The target is an OTU domain-containing protein from Phytophthora, or possibly a single domain of it, and the binder is a nanobody.

Target sequence: MHEWHLRYQHLFDDDDSDDDKEGLCLQKPAWYTPEDIRSSLFCCLRHAFARYEDDYLTDLTQYMQELEELSGLFDEDYLVSIRNEQSDGSELAIFAAAQYHGCNIELKTLNYNCKVVSTFTYSVDDASRTISIARIGLYYCLQVEGMHI

Starting nanobody: QVQLVESGGGLVQAGGSLRLSCAASGRTSDVPATGWFRQAPGKEREFVAAIFSNGVLTYYADSVKGRFTISRDNAKNTVYLQMNSLKPEDTAVYYCAARGSYGGSVLDVDSYDYWGQGTQVTVSS

Computed backbone of the complex, before any changes:
Amino acid sequence: MHEWHLRYQHLFDDDDSDDDKEGLCLQKPAWYTPEDIRSSLFCCLRHAFARYEDDYLTDLTQYMQELEELSGLFDEDYLVSIRNEQSDGSELAIFAAAQYHGCNIELKTLNYNCKVVSTFTYSVDDASRTISIARIGLYYCLQVEGMHI
Amino acid sequence: QVQLVESGGGLVQAGGSLRLSCAASGRTSDVPATGWFRQAPGKEREFVAAIFSNGVLTYYADSVKGRFTISRDNAKNTVYLQMNSLKPEDTAVYYCAARGSYGGSVLDVDSYDYWGQGTQVTVSS
């Protein structure tokens, strides 16, 4: 188990975290909780869009290079770090994923007390669906569709 | 290191306009995004607008969309916030902030590593 995950394990356990009224309980089965913290964003995206094949990150990073909105914001080392699963790409990757998949991506950012501190939607014109992800530090979880809290 | 200095605040009547400036110095080539936040008395600091270093990718809080415009002049290392159609609820101290990395989000105050001292904007009714 990754050291970061161990430090904040109360965020993912069935223990009594309900005292935090605005907090999200990031518990299975309502949330898909990736095992690898460093690539958790892309685990969420692969799961949400059923893209488990090896070429997904290559395809996504190639798409990122073509986006005018991202022109000049990154170099090849940044893209390599994504393809090698050494970095989550952060907000630029989320922006690109929304465009790439034609899907709104709602991001809830939590503090370490499980309180939602912000909500933002990476919106796409004529989007066919919306997926919801939560972030704590550098860790991402995906809300399972059809299950609401 | 990056230093930020805001200017352009002041007193204006409702419906008026102001342009805030944020002049950056130091190692500005490492700054992927610059944002404006504001804090009214008794409230938490809130996101207003952000612009990435390419000058193309921008974000706005819903409360200011259509009224405020963020822009940048890379030759002067300066980011501007043009504030039009000002309302009394826009009264706040406005802070310029800069990111040192892409970790986090332009919307989150904790994602910004460098902060200016703030400039007061007061909108009278």
């Amino acid at each position: 188990m990754h050291e970061w995950h161990l430090r904040y394990q109360h965020l993912f356990d069935d223990d009594d975290s309900d005292d935090d009224k605005e907090g999200l309980c990031l518990q299975k089965p309502a949330w898909y909780t990736p095992e690898d913290i460093r690539s958790s964003l892309f685990c969420c995206l692969r799961h949400a869009f059923a893209r488990y094949e090896d070429d997904y990150l290559t395809d996504l990073t190639q798409y990122m290079q073509e986006l005018e909105e991202l022109s000049g914001l990154f170099d090849e080392d940044y893209l390599v770090s994504i393809r090698n699963e050494q970095s989550d790409g952060s907000e630029l990757a989320i922006f690109a994923a929304a465009q790439y998949h034609g899907c709104n991506i709602e991001l809830k950012t939590l503090n370490y007390n499980c309180k939602v501190v912000s909500t933002f939607t990476y919106s796409v014109d004529d989007a066919s669906r919306t997926i919801s992800i939560a972030r704590i530090g550098l860790y991402y979880c995906l809300q399972v569709e059809g299950m609401h809290i | 290191q990056v230093q930020l200095v805001e200017s352009g605040g002041g007193l204006v009547q409702a419906g008026g306009s102001l342009r805030l400036s944020c002049a950056a110095s130091g190692r500005t080539s490492d700054v992927p995004a610059t944002g404006w936040f504001r804090q009214a008395p008794g409230k938490e600091r809130e996101f207003v607008a952000a612009i990435f270093s390419n000058g193309v990718l921008t974000y706005y809080a819903d409360s200011v969309k259509g009224r405020f415009t963020i822009s940048r002049d890379n030759a002067k290392n300066t980011v501007y916030l043009q504030m039009n159609s000002l309302k009394p609820e826009d009264t706040a101290v406005y802070y310029c902030a800069a990111r040192g990395s892409y970790g986090g989000s332009v919307l989150d105050v904790d994602s910004y590593d460098y902060w200016g001292q703030g400039t007061q904007v007061t909108v009278s009714s």

The site on the target spans helices (Glu69, Glu91, Leu92, Phe95), a loop (Ser71 to Leu73) and strands (Thr109, Val117 to Phe120, Tyr122, Arg135). Residues are numbered sequentially along each chain, without an antibody numbering scheme. All structures and outcomes here are computed, and none is measured in an assay. Each step edits the nanobody and compares the variant with the parent, the best design up to that point.

What does Asn54→Glu in CDR2 do?

Prediction: The variant is a far poorer predicted binder. Asn54 hydrogen-bonds to the backbone of the target's Glu69 and Ser71 and rests against its Leu73, whereas the variant has no reliable placement on the target. Glutamate is longer, cannot donate hydrogen bonds and brings negative charge to an acidic patch, any of which could be responsible.

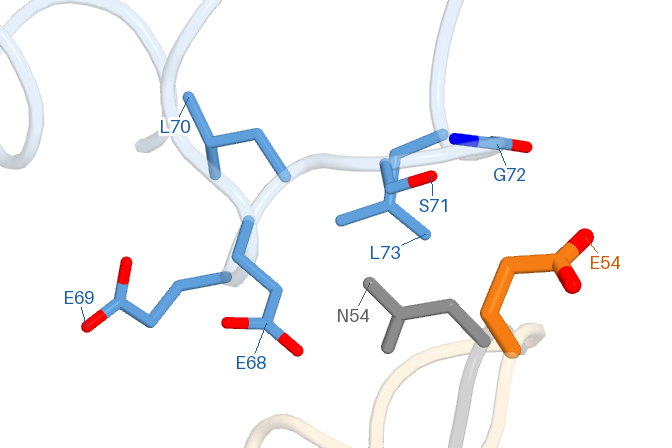
Asn54→Glu near target Glu69, Ser71 and Leu73, with the variant overlaid on the parent's pose, the old side chain gray, the new one orange and target residues blue. Dashes in these pictures mark polar contacts in a single prediction; a bond that most other predictions lack is treated as absent in the text.

How does Asp108→Ser in CDR3 fare?

Prediction: It gives a poorer predicted binder. Asp108 lies against the target's Thr109 and forms a salt bridge with its Arg135. The short, neutral serine makes no lasting contact, so nothing appears to compensate for their loss.

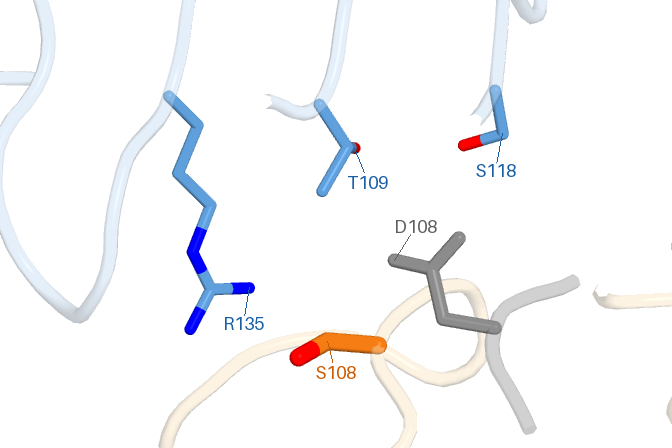
Asp108→Ser with target Thr109, Ser118 and Arg135.

What about Leu107→Tyr, one position earlier?

Prediction: This is a better predicted binder and becomes the parent. Leucine contacts the target's Phe120; tyrosine instead lies against Thr109, Ser118 and Arg135 and hydrogen-bonds to Ser118. A ring with a polar tip plausibly suits this partly polar surface. The binder's Tyr59 and Tyr60 also gain hydrogen bonds, to target Tyr122 and Ser118 respectively. Its Asn54 loses the bond to Ser71 and Asp108 loses its salt bridge, so that bridge is dispensable in this arrangement.

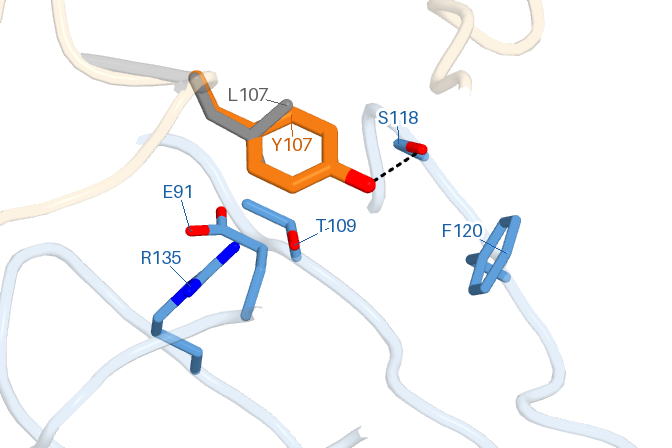
Leu107→Tyr among target Thr109, Ser118, Phe120 and Arg135, with the parent overlaid on the variant's pose.

What follows from Phe52→Tyr in CDR2?

Prediction: The result is a poorer predicted binder. Both rings contact the target's Leu73, Glu91 and Leu92, and tyrosine adds a hydrogen bond to Glu91. However, the nanobody shifts, and its Tyr59 and Tyr60 lose their recently gained bonds. Accommodating the hydroxyl seems to cost more than it returns.

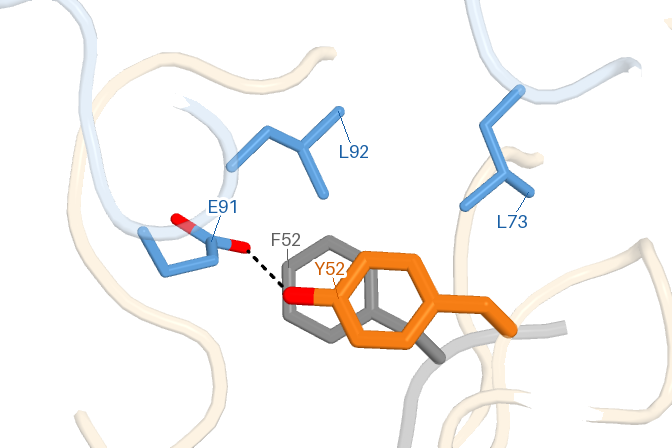
Phe52→Tyr beside target Leu73, Glu91 and Leu92.

And Phe52→Leu at the same position?

Prediction: Leucine makes a better predicted binder and is carried forward. Of the ring's target partners it keeps only Leu73, while the binder's Val56 comes to rest on target Glu69. A smaller hydrophobic side chain may let CDR2 settle more comfortably.

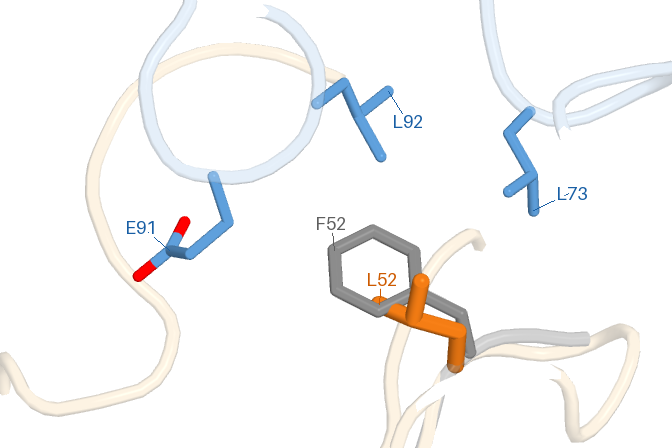
Phe52→Leu beside target Leu73, Glu91 and Leu92.

What happens with Pro32→Lys/Tyr102→Leu, in CDR1 and CDR3?

Prediction: The pair yields a better predicted binder, and both edits enter the parent. Pro32 only grazes the target's Leu73, whereas lysine lies against it and hydrogen-bonds to the Gly72 backbone. Tyr102 contacts target Leu73, Phe74, Asp75 and Tyr78; leucine sits on Leu73 and Leu92. Lysine's reach and leucine's hydrophobic fit are both plausible contributors, but their effects cannot be separated.

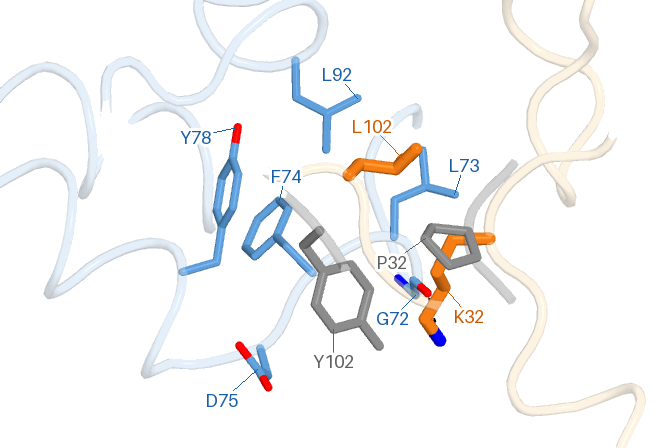
Pro32→Lys/Tyr102→Leu around target Gly72, Leu73, Tyr78 and Leu92.

How does Val56→Tyr in CDR2 compare?

Prediction: It is a poorer predicted binder. Tyrosine keeps valine's contact with the target's Glu69 and also reaches Phe95. These contacts do not explain the decline.

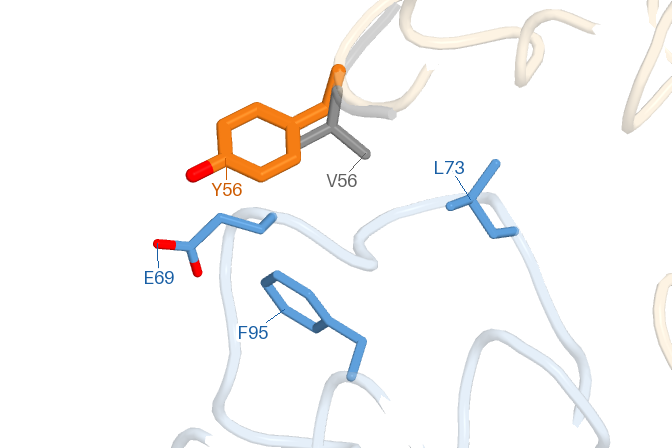
Val56→Tyr near target Glu69, Leu73 and Phe95.

What is the effect of Leu52→Tyr/Tyr107→Phe?

Prediction: A far poorer predicted binder results. Tyr52 again reaches beyond the target's Leu73 to Leu92 and Glu91, hydrogen-bonding to the latter. Phe107 gives up the Ser118 bond and moves to target Phe120. The pose shifts, and the binder's Lys32 loses its hold on the target loop. Tyr52 was already unfavorable alone, but either edit may contribute.

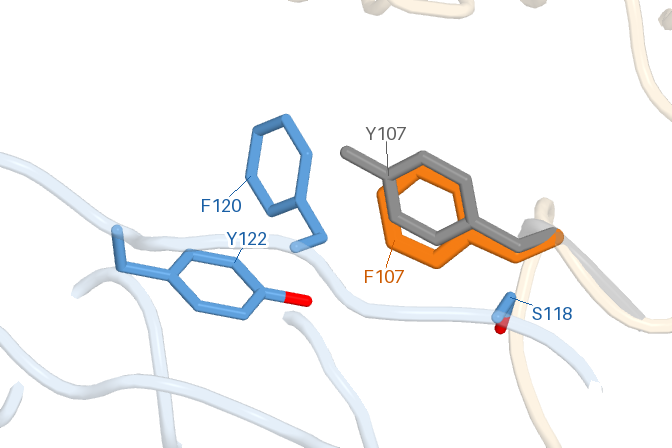
Tyr107→Phe near target Ser118, Phe120 and Tyr122, with the parent overlaid on the variant's pose.

What does Val56→Arg bring?

Prediction: This is a far poorer predicted binder. Arginine stays against the target's Glu69 and adds a salt bridge to Glu68, but the binder's Lys32 loses Gly72 and Leu73, and its Tyr59 loses Glu91. The exposed charge pair may be worth less than the contacts given up.

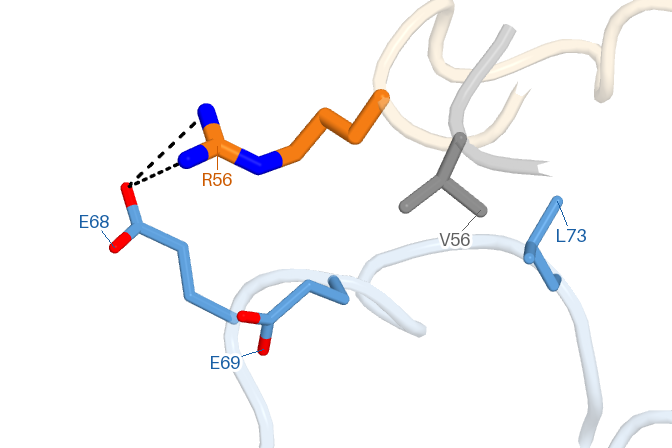
Val56→Arg near target Glu68, Glu69 and Leu73.

How about Val31→Ile/Tyr107→Phe, in CDR1 and CDR3?

Prediction: Together they make a poorer predicted binder. Neither side chain at 31 has a stable target contact. Phe107 stays on the target's Thr109 and Ser118 but lacks tyrosine's hydrogen bond and its contact with Arg135. The missing hydroxyl is the likelier cause, though an indirect effect of Ile31 remains possible.

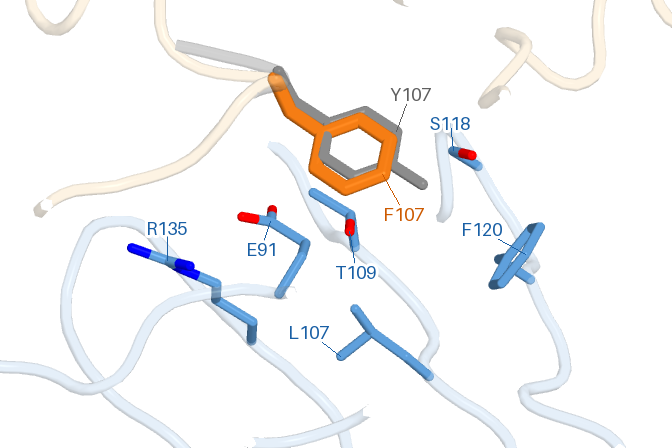
Tyr107→Phe among target Thr109, Ser118, Phe120 and Arg135.

What comes of Ser105→Gln/Val106→Ile in CDR3?

Prediction: The variant is a far poorer predicted binder. Ser105 hydrogen-bonds to the target's Arg135, whereas glutamine lies against that residue and bonds to the Gly137 backbone. Ile106 keeps valine's contacts with target Glu91, and the binder's Tyr59 loses its bond to Tyr122. Suspicion falls on position 105, although added bulk at either position could matter.

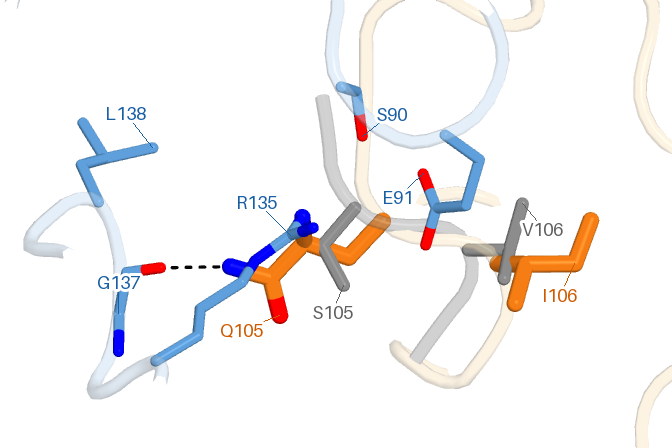
Ser105→Gln/Val106→Ile near target Glu91, Arg135 and Gly137.

Where does Val56→Lys/Tyr107→Phe lead?

Prediction: It leads to a far poorer predicted binder. Lys56 keeps the target's Glu69 and adds a salt bridge to Glu68 and a hydrogen bond to Ser71. Phe107 leaves Ser118 for the target's Leu107 and Phe120. The nanobody shifts and its Lys32 disengages, but this step cannot divide the effect between the edits.

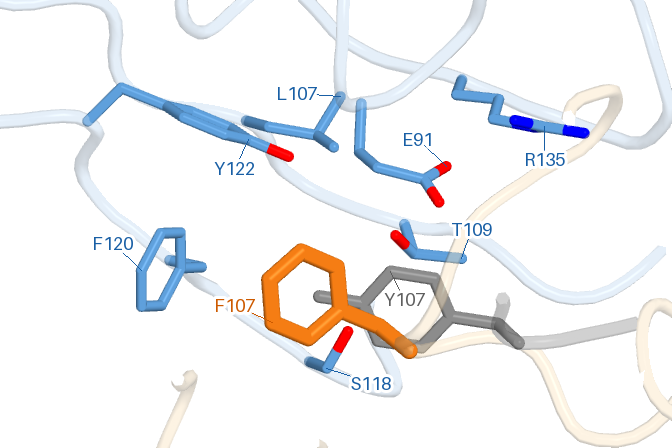
Tyr107→Phe amid target Leu107, Ser118, Phe120 and Arg135.

What does Ser105→Ala do?

Prediction: Alanine gives a far poorer predicted binder, for which no dependable pose emerges. The edit removes just the hydroxyl that can bond to the target's Arg135, suggesting that this small polar group helps to position CDR3.

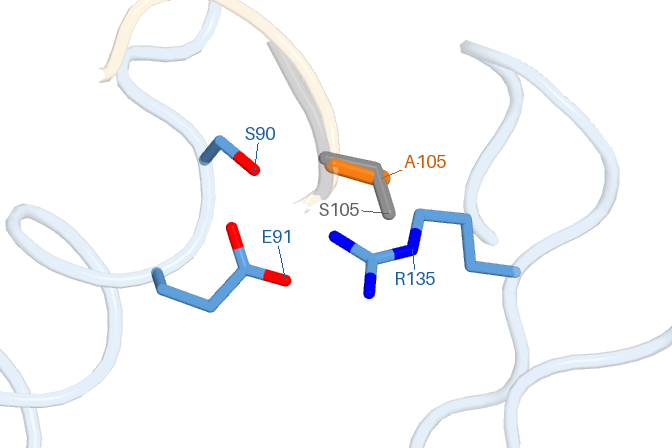
Ser105→Ala near target Ser90, Glu91 and Arg135, with the variant overlaid on the parent's pose.

How does Val56→Lys behave alone?

Prediction: It is a far poorer predicted binder even with Tyr107 in place. Lysine keeps the target's Glu69 and pairs with Glu68, but the binder's Lys32, Tyr59 and Asp62 lose contacts with target Leu73, Tyr122 and Val117, respectively. As with arginine, reaching the acidic helix appears to disturb the wider interface.

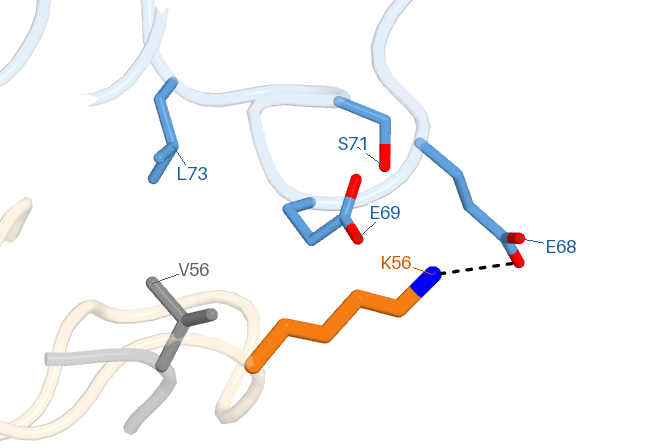
Val56→Lys near target Glu68, Glu69, Ser71 and Leu73.

What about Val56→Pro?

Prediction: Proline makes a far poorer predicted binder. It touches the target's Glu69 just as valine does, and the binder's Asn54 regains its bond to Ser71, so the contacts offer no explanation. Proline's constrained backbone may strain CDR2.

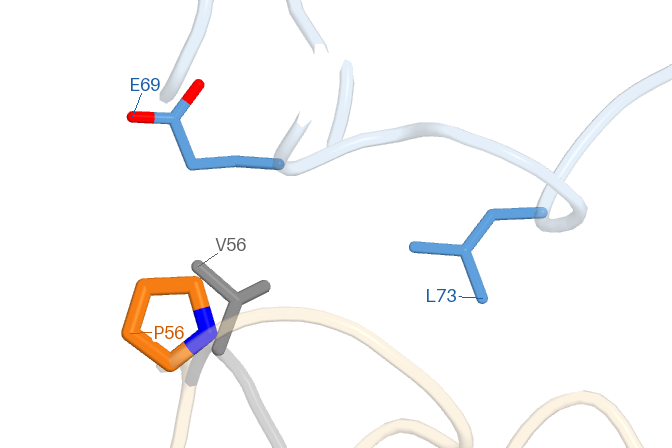
Val56→Pro beside target Glu69 and Leu73.

What is the outcome of Val106→Ala in CDR3?

Prediction: This is about as good a predicted binder as the parent, which is retained. Valine rests on the target's Glu91 and bonds to it through the backbone, while alanine hardly reaches it. New contacts, including a salt bridge from the binder's Arg99 to Glu91, may offset the loss.

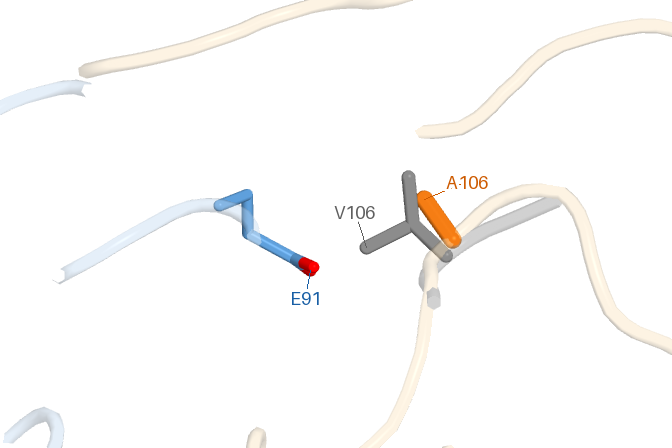
Val106→Ala beside target Glu91.

The best design overall carries Pro32→Lys/Phe52→Leu/Tyr102→Leu/Leu107→Tyr. It is a far better predicted binder than the starting nanobody, and its interface is modelled with confidence.

Final sequence: QVQLVESGGGLVQAGGSLRLSCAASGRTSDVKATGWFRQAPGKEREFVAAILSNGVLTYYADSVKGRFTISRDNAKNTVYLQMNSLKPEDTAVYYCAARGSLGGSVYDVDSYDYWGQGTQVTVSS

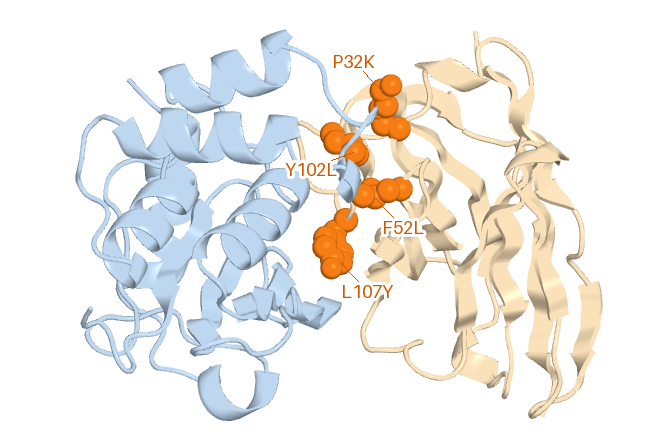
The final complex, with the target pale blue, the binder pale orange and side chains that differ from the start shown as orange spheres.

Around the target's Leu73, the predictions favor leucine at binder position 52, the combination of Lys32 and Leu102, and a neutral Asn54 bonding to the nearby backbone. Against the target's strands, they favor a hydroxyl-bearing ring at 107 for Ser118 and a small serine at 105 for Arg135. The binder's Leu57 and Tyr59 cover target Phe120, and its framework residues Tyr60, Asp62 and Lys65 bond along Val117 to Thr119, although none of these positions is tested by an edit.

Position 56 does best with compact valine, while 106 tolerates alanine. The predictions argue against tyrosine at 52, glutamate at 54, long, aromatic or proline residues at 56, and losing the hydroxyl at 105 or, probably, 107. On this target, an added hydrogen bond or salt bridge is not expected to help if it unsettles the rest of the interface.